A nanobody against acylphosphatase, one mutation at a time

The starting design is a nanobody that lies across the helical face of acylphosphatase and reaches the loops beside it, using both its CDRs and part of its framework. All structures and rankings here come from computed predictions of the interface, and none has been checked by experiment.

Target sequence: MERVTAVARGRVQGVGYRYYVSECAHATGIHGWVKNEPDGTVRIVAESSPAALDDFIRLAHARNDPVIRVDEITVEKGQATGEFHGFRVSW

Starting nanobody: QLQLVESGGGLVQAGGSLRLSCTASGSSYAMGWFRQGPGKEREFVAYIIISAGVTYYADSVKGRFTISRDNAKNTLYLQMNSLKSEDTAVYYCAARGIVRLELDIVWGKGTRVTVSS

Modelled complex:
């Protein structure tokens, strides 16, 4: 079980991206949260198996989406704490 | 497979109103409207997150267009008020979901809206 802290950059605020990320989390069984940052980026914290996290990050790129444009996702990996019990869209 | 059927397009005078409908054969987590004007690329108009009821609009239509959904009928609406010639386009309904760990976007065939001066 691993932890990922990711930051997505691009046209990711005001376009429903946080809710899309939540849907990605439900599809892959990810626990954690997502929020908008004041600098226009979106921060994601996620915990699961390495394989599920890889699928989650791949989906989070929203490739070929006609509205969301993710230019870059920066990922830092760490050790999971097991603290999350669902996936939350935060403010 | 999810299918989307649009209706309600037509010819309308500038300043007028029109309501588009899109009936879905199944469910998705999000649905929306896009449009493609003459010689232009398809552009975002409005979007709704089905479970949360949260809506998003392109700046060009804010205050004039309203997206809504009748969950019982599985039908998405776009109320278009104060129409301008720039709104002339083919309007497409779209639904977004994740199927087998892939982003899946389904498009309707489109309904034409022409705004005359």
């Amino acid at each position: 079980m691993e932890r990922v802290t990711a930051v997505a950059r691009g046209r990711v605020q005001g376009v429903g991206y946080r809710y899309y990320v939540s849907e990605c989390a439900h599809a892959t069984g990810i626990h954690g949260w997502v929020k908008n940052e004041p600098d226009g980026t979106v921060r994601i914290v996620a915990e699961s198996s390495p394989a599920a996290l890889d699928d989650f990050i791949r989906l989070a790129h929203a490739r070929n989406d006609p509205v969301i444009r993710v230019d870059e996702i920066t990922v830092e990996k760490g050790q999971a704490t097991g603290e999350f019990h669902g996936f939350r869209v935060s403010w | 497979q999810l299918q989307l059927v649009e209706s309600g397009g037509g010819l309308v005078q500038a300043g007028g109103s029109l309501r588009l409908s899109c009936t879905a054969s199944g469910s998705s987590y999000a649905m929306g409207w896009f449009r493609q004007g003459p010689g232009k690329e398809r552009e975002f108009v409005a979007y709704i997150i089905i479970s949360a009821g949260v809506t998003y609009y392109a700046d060009s239509v804010k205050g004039r267009f309203t997206i809504s959904r009748d969950n019982a009928k599985n039908t998405l609406y776009l109320q278009m008020n104060s129409l301008k010639s720039e709104d002339t386009a083919v309007y497409y309904c779209a639904a977004r979901g994740i199927v087998r760990l892939e982003l899946d976007i389904v498009w309707g065939k489109g309904t034409r809206v022409t705004v005359s001066s």

Numbering runs sequentially along each chain, with no antibody scheme applied. From the binder's CDR3, Ile98, Leu101 and Leu103 settle along the target's two helices, while Arg96 and Glu102 form salt bridges with target Asp65 and Arg58, respectively. Tyr29 in CDR1 rests against target Tyr20 and Glu23. Around CDR2, Ile49, Ala52 and Val54 gather on target Tyr19, and Tyr56 covers the target loop from Gly14 to Gly16. The binder's Phe34, Phe44, Ile105 and Trp107 receive another target loop at Pro66 and Val67.

The first variant, R96Q at the base of CDR3, ranks higher than the start and becomes the running best. The arginine leaned on target Tyr20 as well as pairing with Asp65, whereas glutamine makes just a hydrogen bond to Asp65. Perhaps the smaller, neutral side chain is easier to accommodate while still giving the carboxylate a partner.

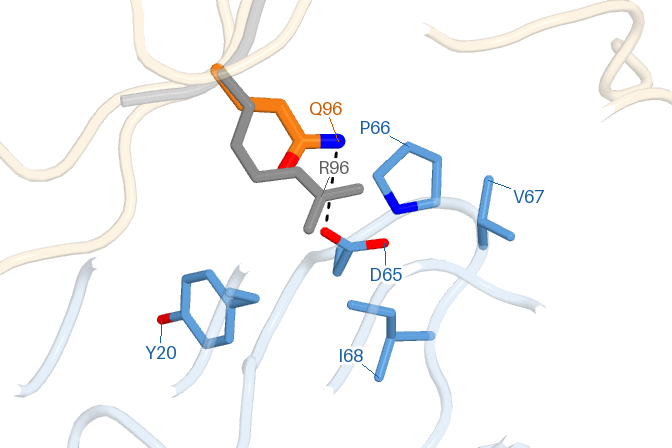
R96Q, with the old side chain in gray, the new one in orange and target residues, including Tyr20 and Asp65, in blue. Each close-up shows one of several predicted models, with close polar atoms joined by dashes; only those that persist from model to model count as bonds in the text.

I98V, further along CDR3, ranks lower than the running best. Isoleucine spans both target helices, touching Tyr20, Glu23, Cys24, Ala27 and Leu59. Valine, one carbon smaller, loses Tyr20 and Cys24 and probably leaves the space underfilled.

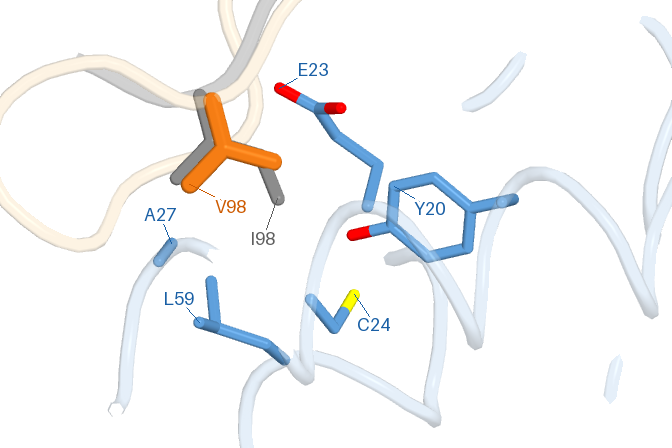
I98V among target Tyr20, Glu23, Cys24, Ala27 and Leu59.

L101F, also in CDR3, ranks far lower. The backbone hydrogen bond to target Arg58 survives, but the ring meets Thr28 where leucine lay against Ala27 and Asp55. This suggests that phenylalanine cannot take the leucine's seat, hydrophobic though both are.

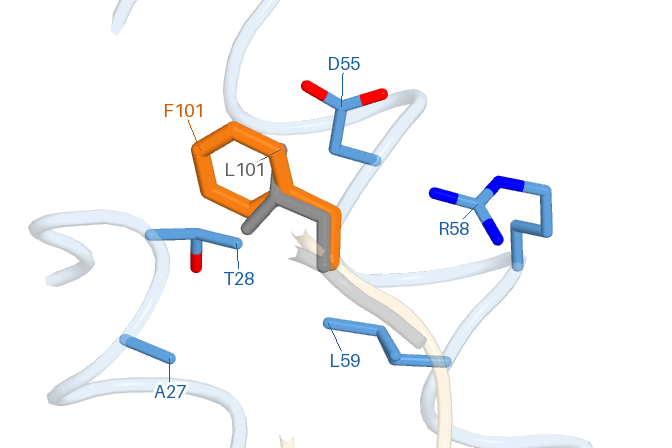
L101F beside target Ala27, Thr28, Asp55 and Arg58.

With L101E the design also falls far below the running best. The prediction gives no reliable placement for the complex, so there are no new contacts to read. A carboxylate in the leucine's place would lie near target Asp55, where repulsion and the loss of surrounding water are plausible costs.

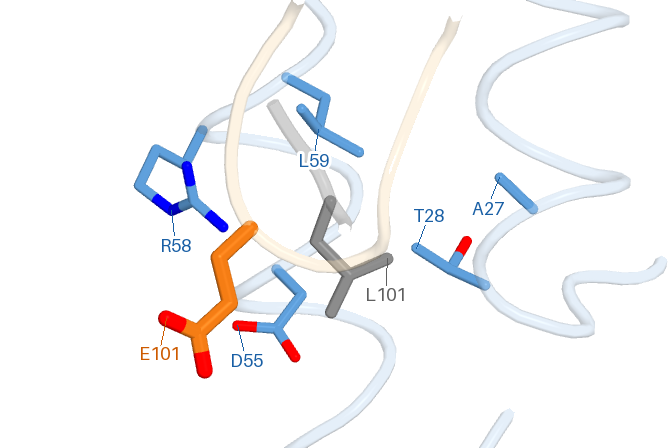
L101E with target Ala27, Asp55 and Arg58 nearby.

A52Y in CDR2 leaves the ranking about level, so alanine stays. Tyrosine contacts target Tyr19 just as alanine did, and its extra bulk picks up no new partner.

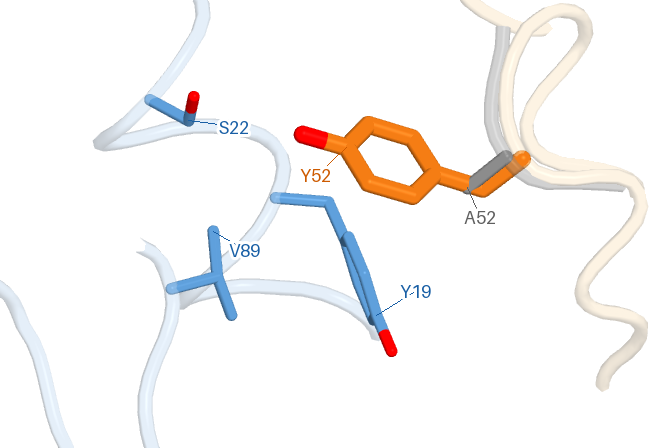
A52Y near target Tyr19, Ser22 and Val89.

Back in CDR3, I98Y ranks far lower. Isoleucine fitted between target Tyr20, Cys24, Leu59 and their neighbours, and with tyrosine the binding geometry becomes uncertain. The ring is probably too large. Taken with the valine result, this points to a space closely matched to isoleucine.

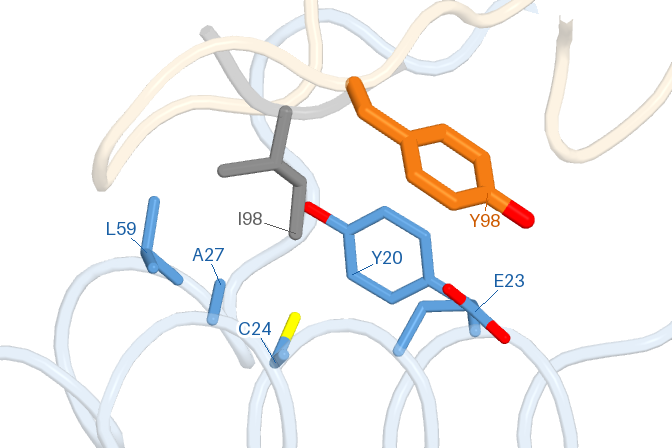
I98Y amid target Tyr20, Glu23, Cys24, Ala27 and Leu59.

L101W lowers the ranking sharply. No dependable arrangement emerges to compare with leucine's contacts on target Ala27 and Asp55. As with phenylalanine, a broad, rigid ring seems ill suited to this spot.

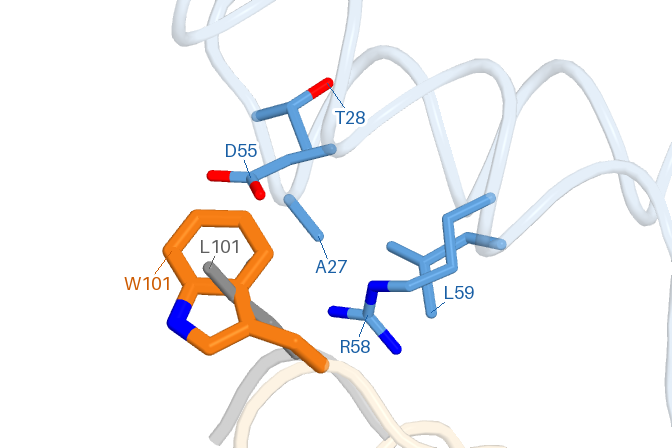
L101W alongside target Ala27, Thr28, Asp55 and Arg58.

L101I likewise ranks far lower, and its docking is unresolved too. Isoleucine has leucine's size and hydrophobicity but branches next to the backbone. Shape therefore seems to matter, either for reaching target Ala27 and Asp55 or for holding the loop where its backbone can bond to Arg58.

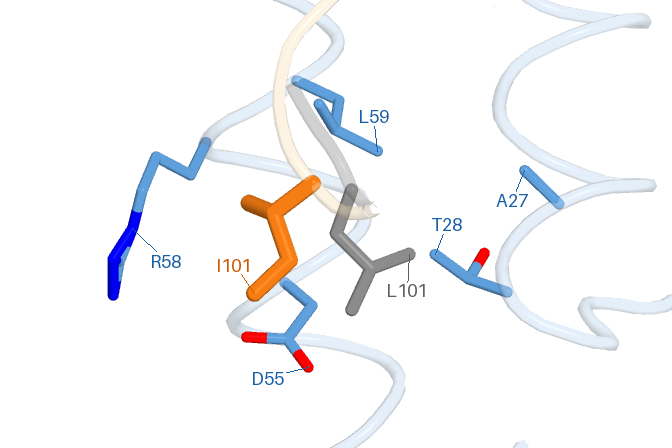
L101I next to target Ala27, Asp55, Arg58 and Leu59.

Y47Q, in the strand leading into CDR2, ranks higher and joins Gln96 in the running best. Tyrosine only grazed target Val15 and Asp65, and glutamine is similarly marginal against Val15 and Gly16. The binder's Tyr56 also loses its contact with target Val15. These contacts do not explain the gain.

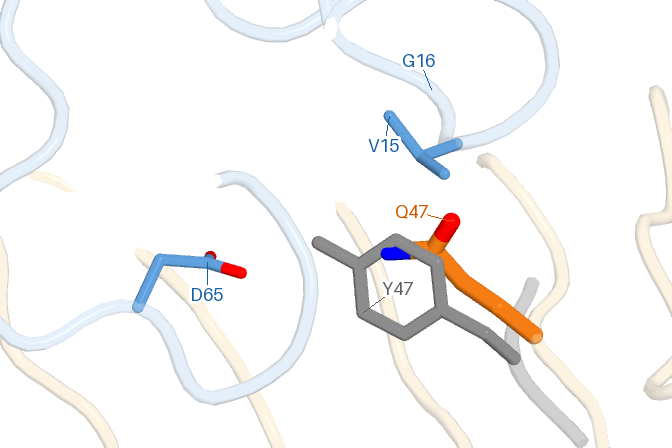
Y47Q near target Val15, Gly16 and Asp65.

A52Y, now made in the design carrying Gln47, ranks higher and is kept. Target Tyr19 is again the partner for both alanine and tyrosine, though a ring can offer it more surface than a methyl group. The same mutation was neutral before Y47Q, so its value may depend on the surrounding residues, in a way the contacts do not reveal.

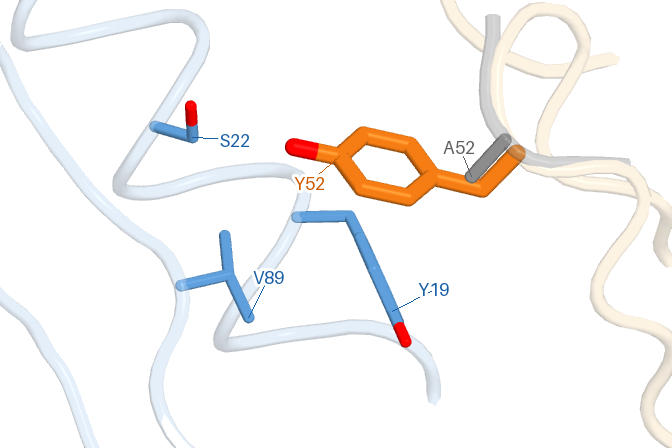
A52Y in the Gln47 design, with target Tyr19, Ser22 and Val89.

Y52W ranks about the same as this new running best, and tyrosine is retained. Tryptophan keeps the contact with target Tyr19 and extends to Val89, but the longer reach brings no evident advantage.

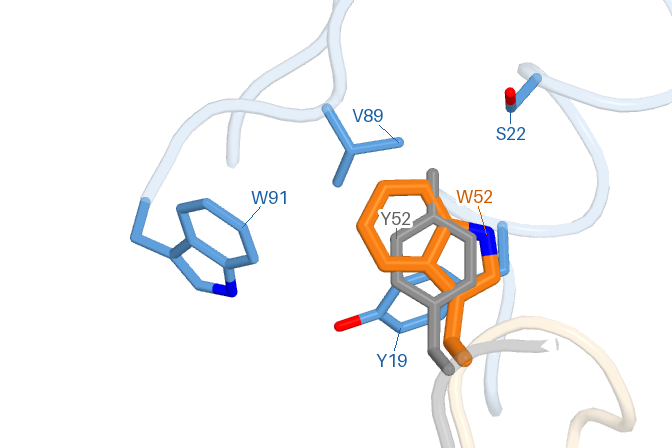
Y52W beside target Tyr19, Ser22, Val89 and Trp91.

I105Y, near the end of CDR3, comes out far lower. Both side chains lie against target Pro66, so the contacts alone do not account for the drop. The binder's Phe34 and Trp107 already touch that proline, and another ring might crowd them.

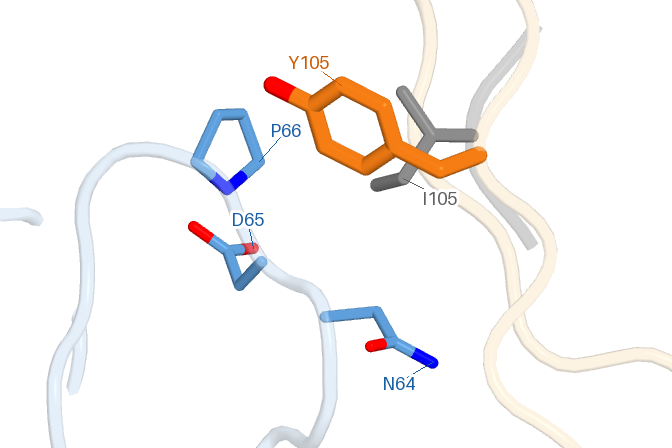
I105Y by target Asn64, Asp65 and Pro66.

L103H in CDR3 also ranks far lower. Leucine bridged target Tyr20, Ala62 and Asp65, whereas the histidine variant cannot be placed with confidence. A flat, polar imidazole is probably a poor substitute for aliphatic packing between the helix and the loop.

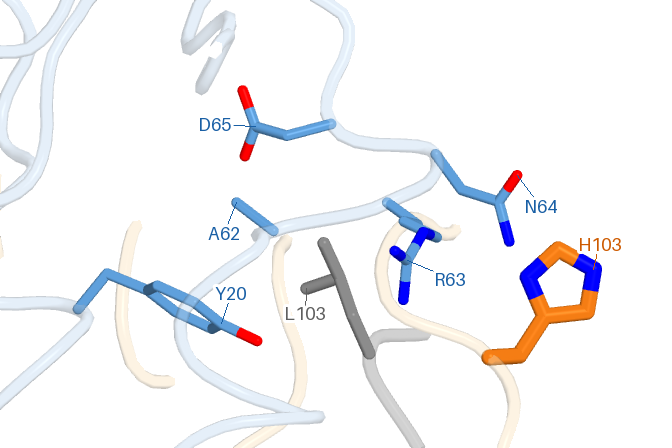
L103H, laid onto the earlier design's pose, with target Tyr20, Ala62 and Asp65.

V54E in CDR2 moves the design lower. Glutamate still touches target Tyr19, as valine did. The likely cost is chemical, since a charged, flexible side chain replaces a compact nonpolar one beside an aromatic ring.

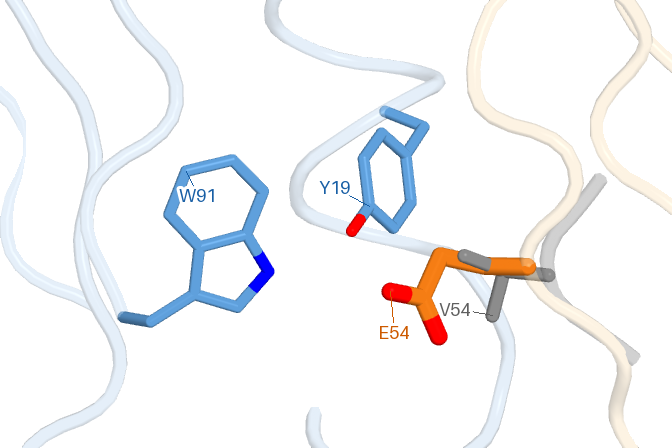
V54E near target Tyr19 and Trp91.

Y52S ranks far lower than the running best. Where tyrosine rested on target Tyr19, serine hardly reaches it. Both aromatic residues do well in this background, alanine less well and serine poorly, which suggests that position 52 contributes by covering Tyr19 with nonpolar surface.

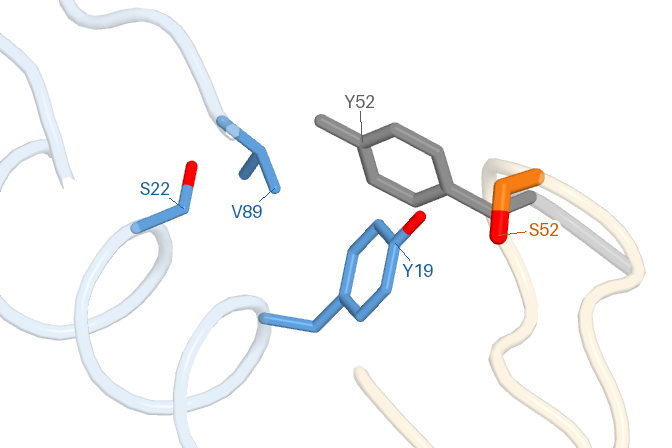
Y52S with target Tyr19, Ser22 and Val89.

E102Y in CDR3 ranks lower. The salt bridge with target Arg58 is gone, and tyrosine merely brushes Arg58 and Leu59. Such light contact apparently cannot make up for the charge pair.

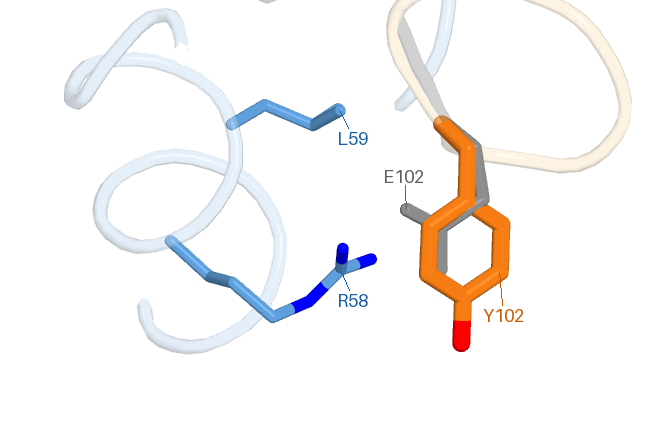
E102Y beside target Arg58 and Leu59.

Y29K in CDR1 sends the ranking far lower. Tyrosine lay against target Tyr20 and Glu23, and with lysine no trustworthy pose is found. Lysine could in principle pair with Glu23, but the ring's broad packing surface seems to count for more.

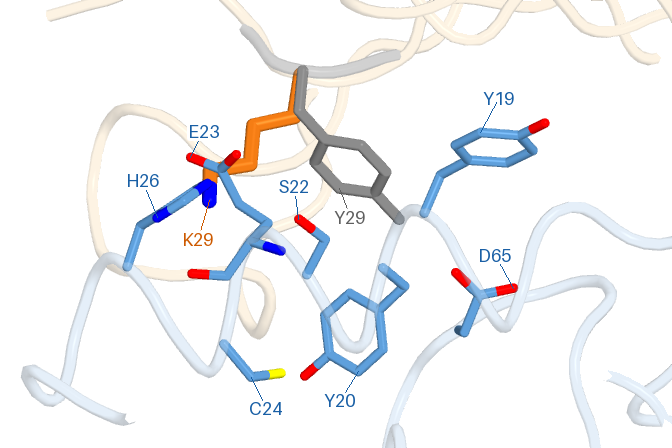
Y29K, laid onto the earlier design's pose, with target Tyr20, Glu23 and their neighbours.

The best design overall carries R96Q, Y47Q and A52Y. It ranks far higher than the start, and its interface is predicted with confidence.

Final nanobody: QLQLVESGGGLVQAGGSLRLSCTASGSSYAMGWFRQGPGKEREFVAQIIISYGVTYYADSVKGRFTISRDNAKNTLYLQMNSLKSEDTAVYYCAAQGIVRLELDIVWGKGTRVTVSS

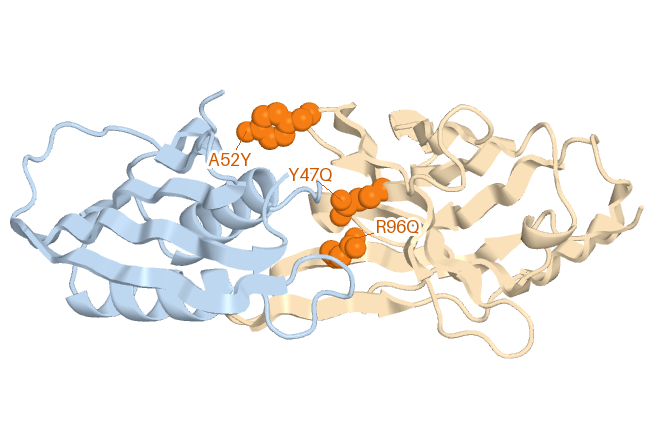
The final complex, with the target in pale blue, the binder in pale orange and the side chains from R96Q, Y47Q and A52Y as orange spheres.

Against this target, the predictions favor a CDR3 with closely fitting aliphatic side chains: Ile98 between the helices, Leu101 on target Ala27 and Asp55, Leu103 beside target Tyr20 and Ala62, and Ile105 on target Pro66. Around that core they prefer Tyr29 against target Tyr20 and Glu23, Glu102 paired with target Arg58, and glutamine at binder positions 96 and 47, the former bonding to target Asp65. Target Tyr19 is best served by an aromatic residue at binder position 52, at least with Gln47 present, and by the nonpolar Val54. The binder's Phe34, Phe44, Ile49, Tyr56 and Trp107 also line the interface, though their preferences are untested.

The changes to avoid, by these predictions, are rings at the aliphatic CDR3 positions, charges in place of the packing residues at 29, 54 and 101, a small polar residue at 52, and loss of the acid at 102. Even conservative swaps in the core, such as valine at 98 or isoleucine at 101, are disfavored, so side-chain shape appears to matter there as much as hydrophobicity.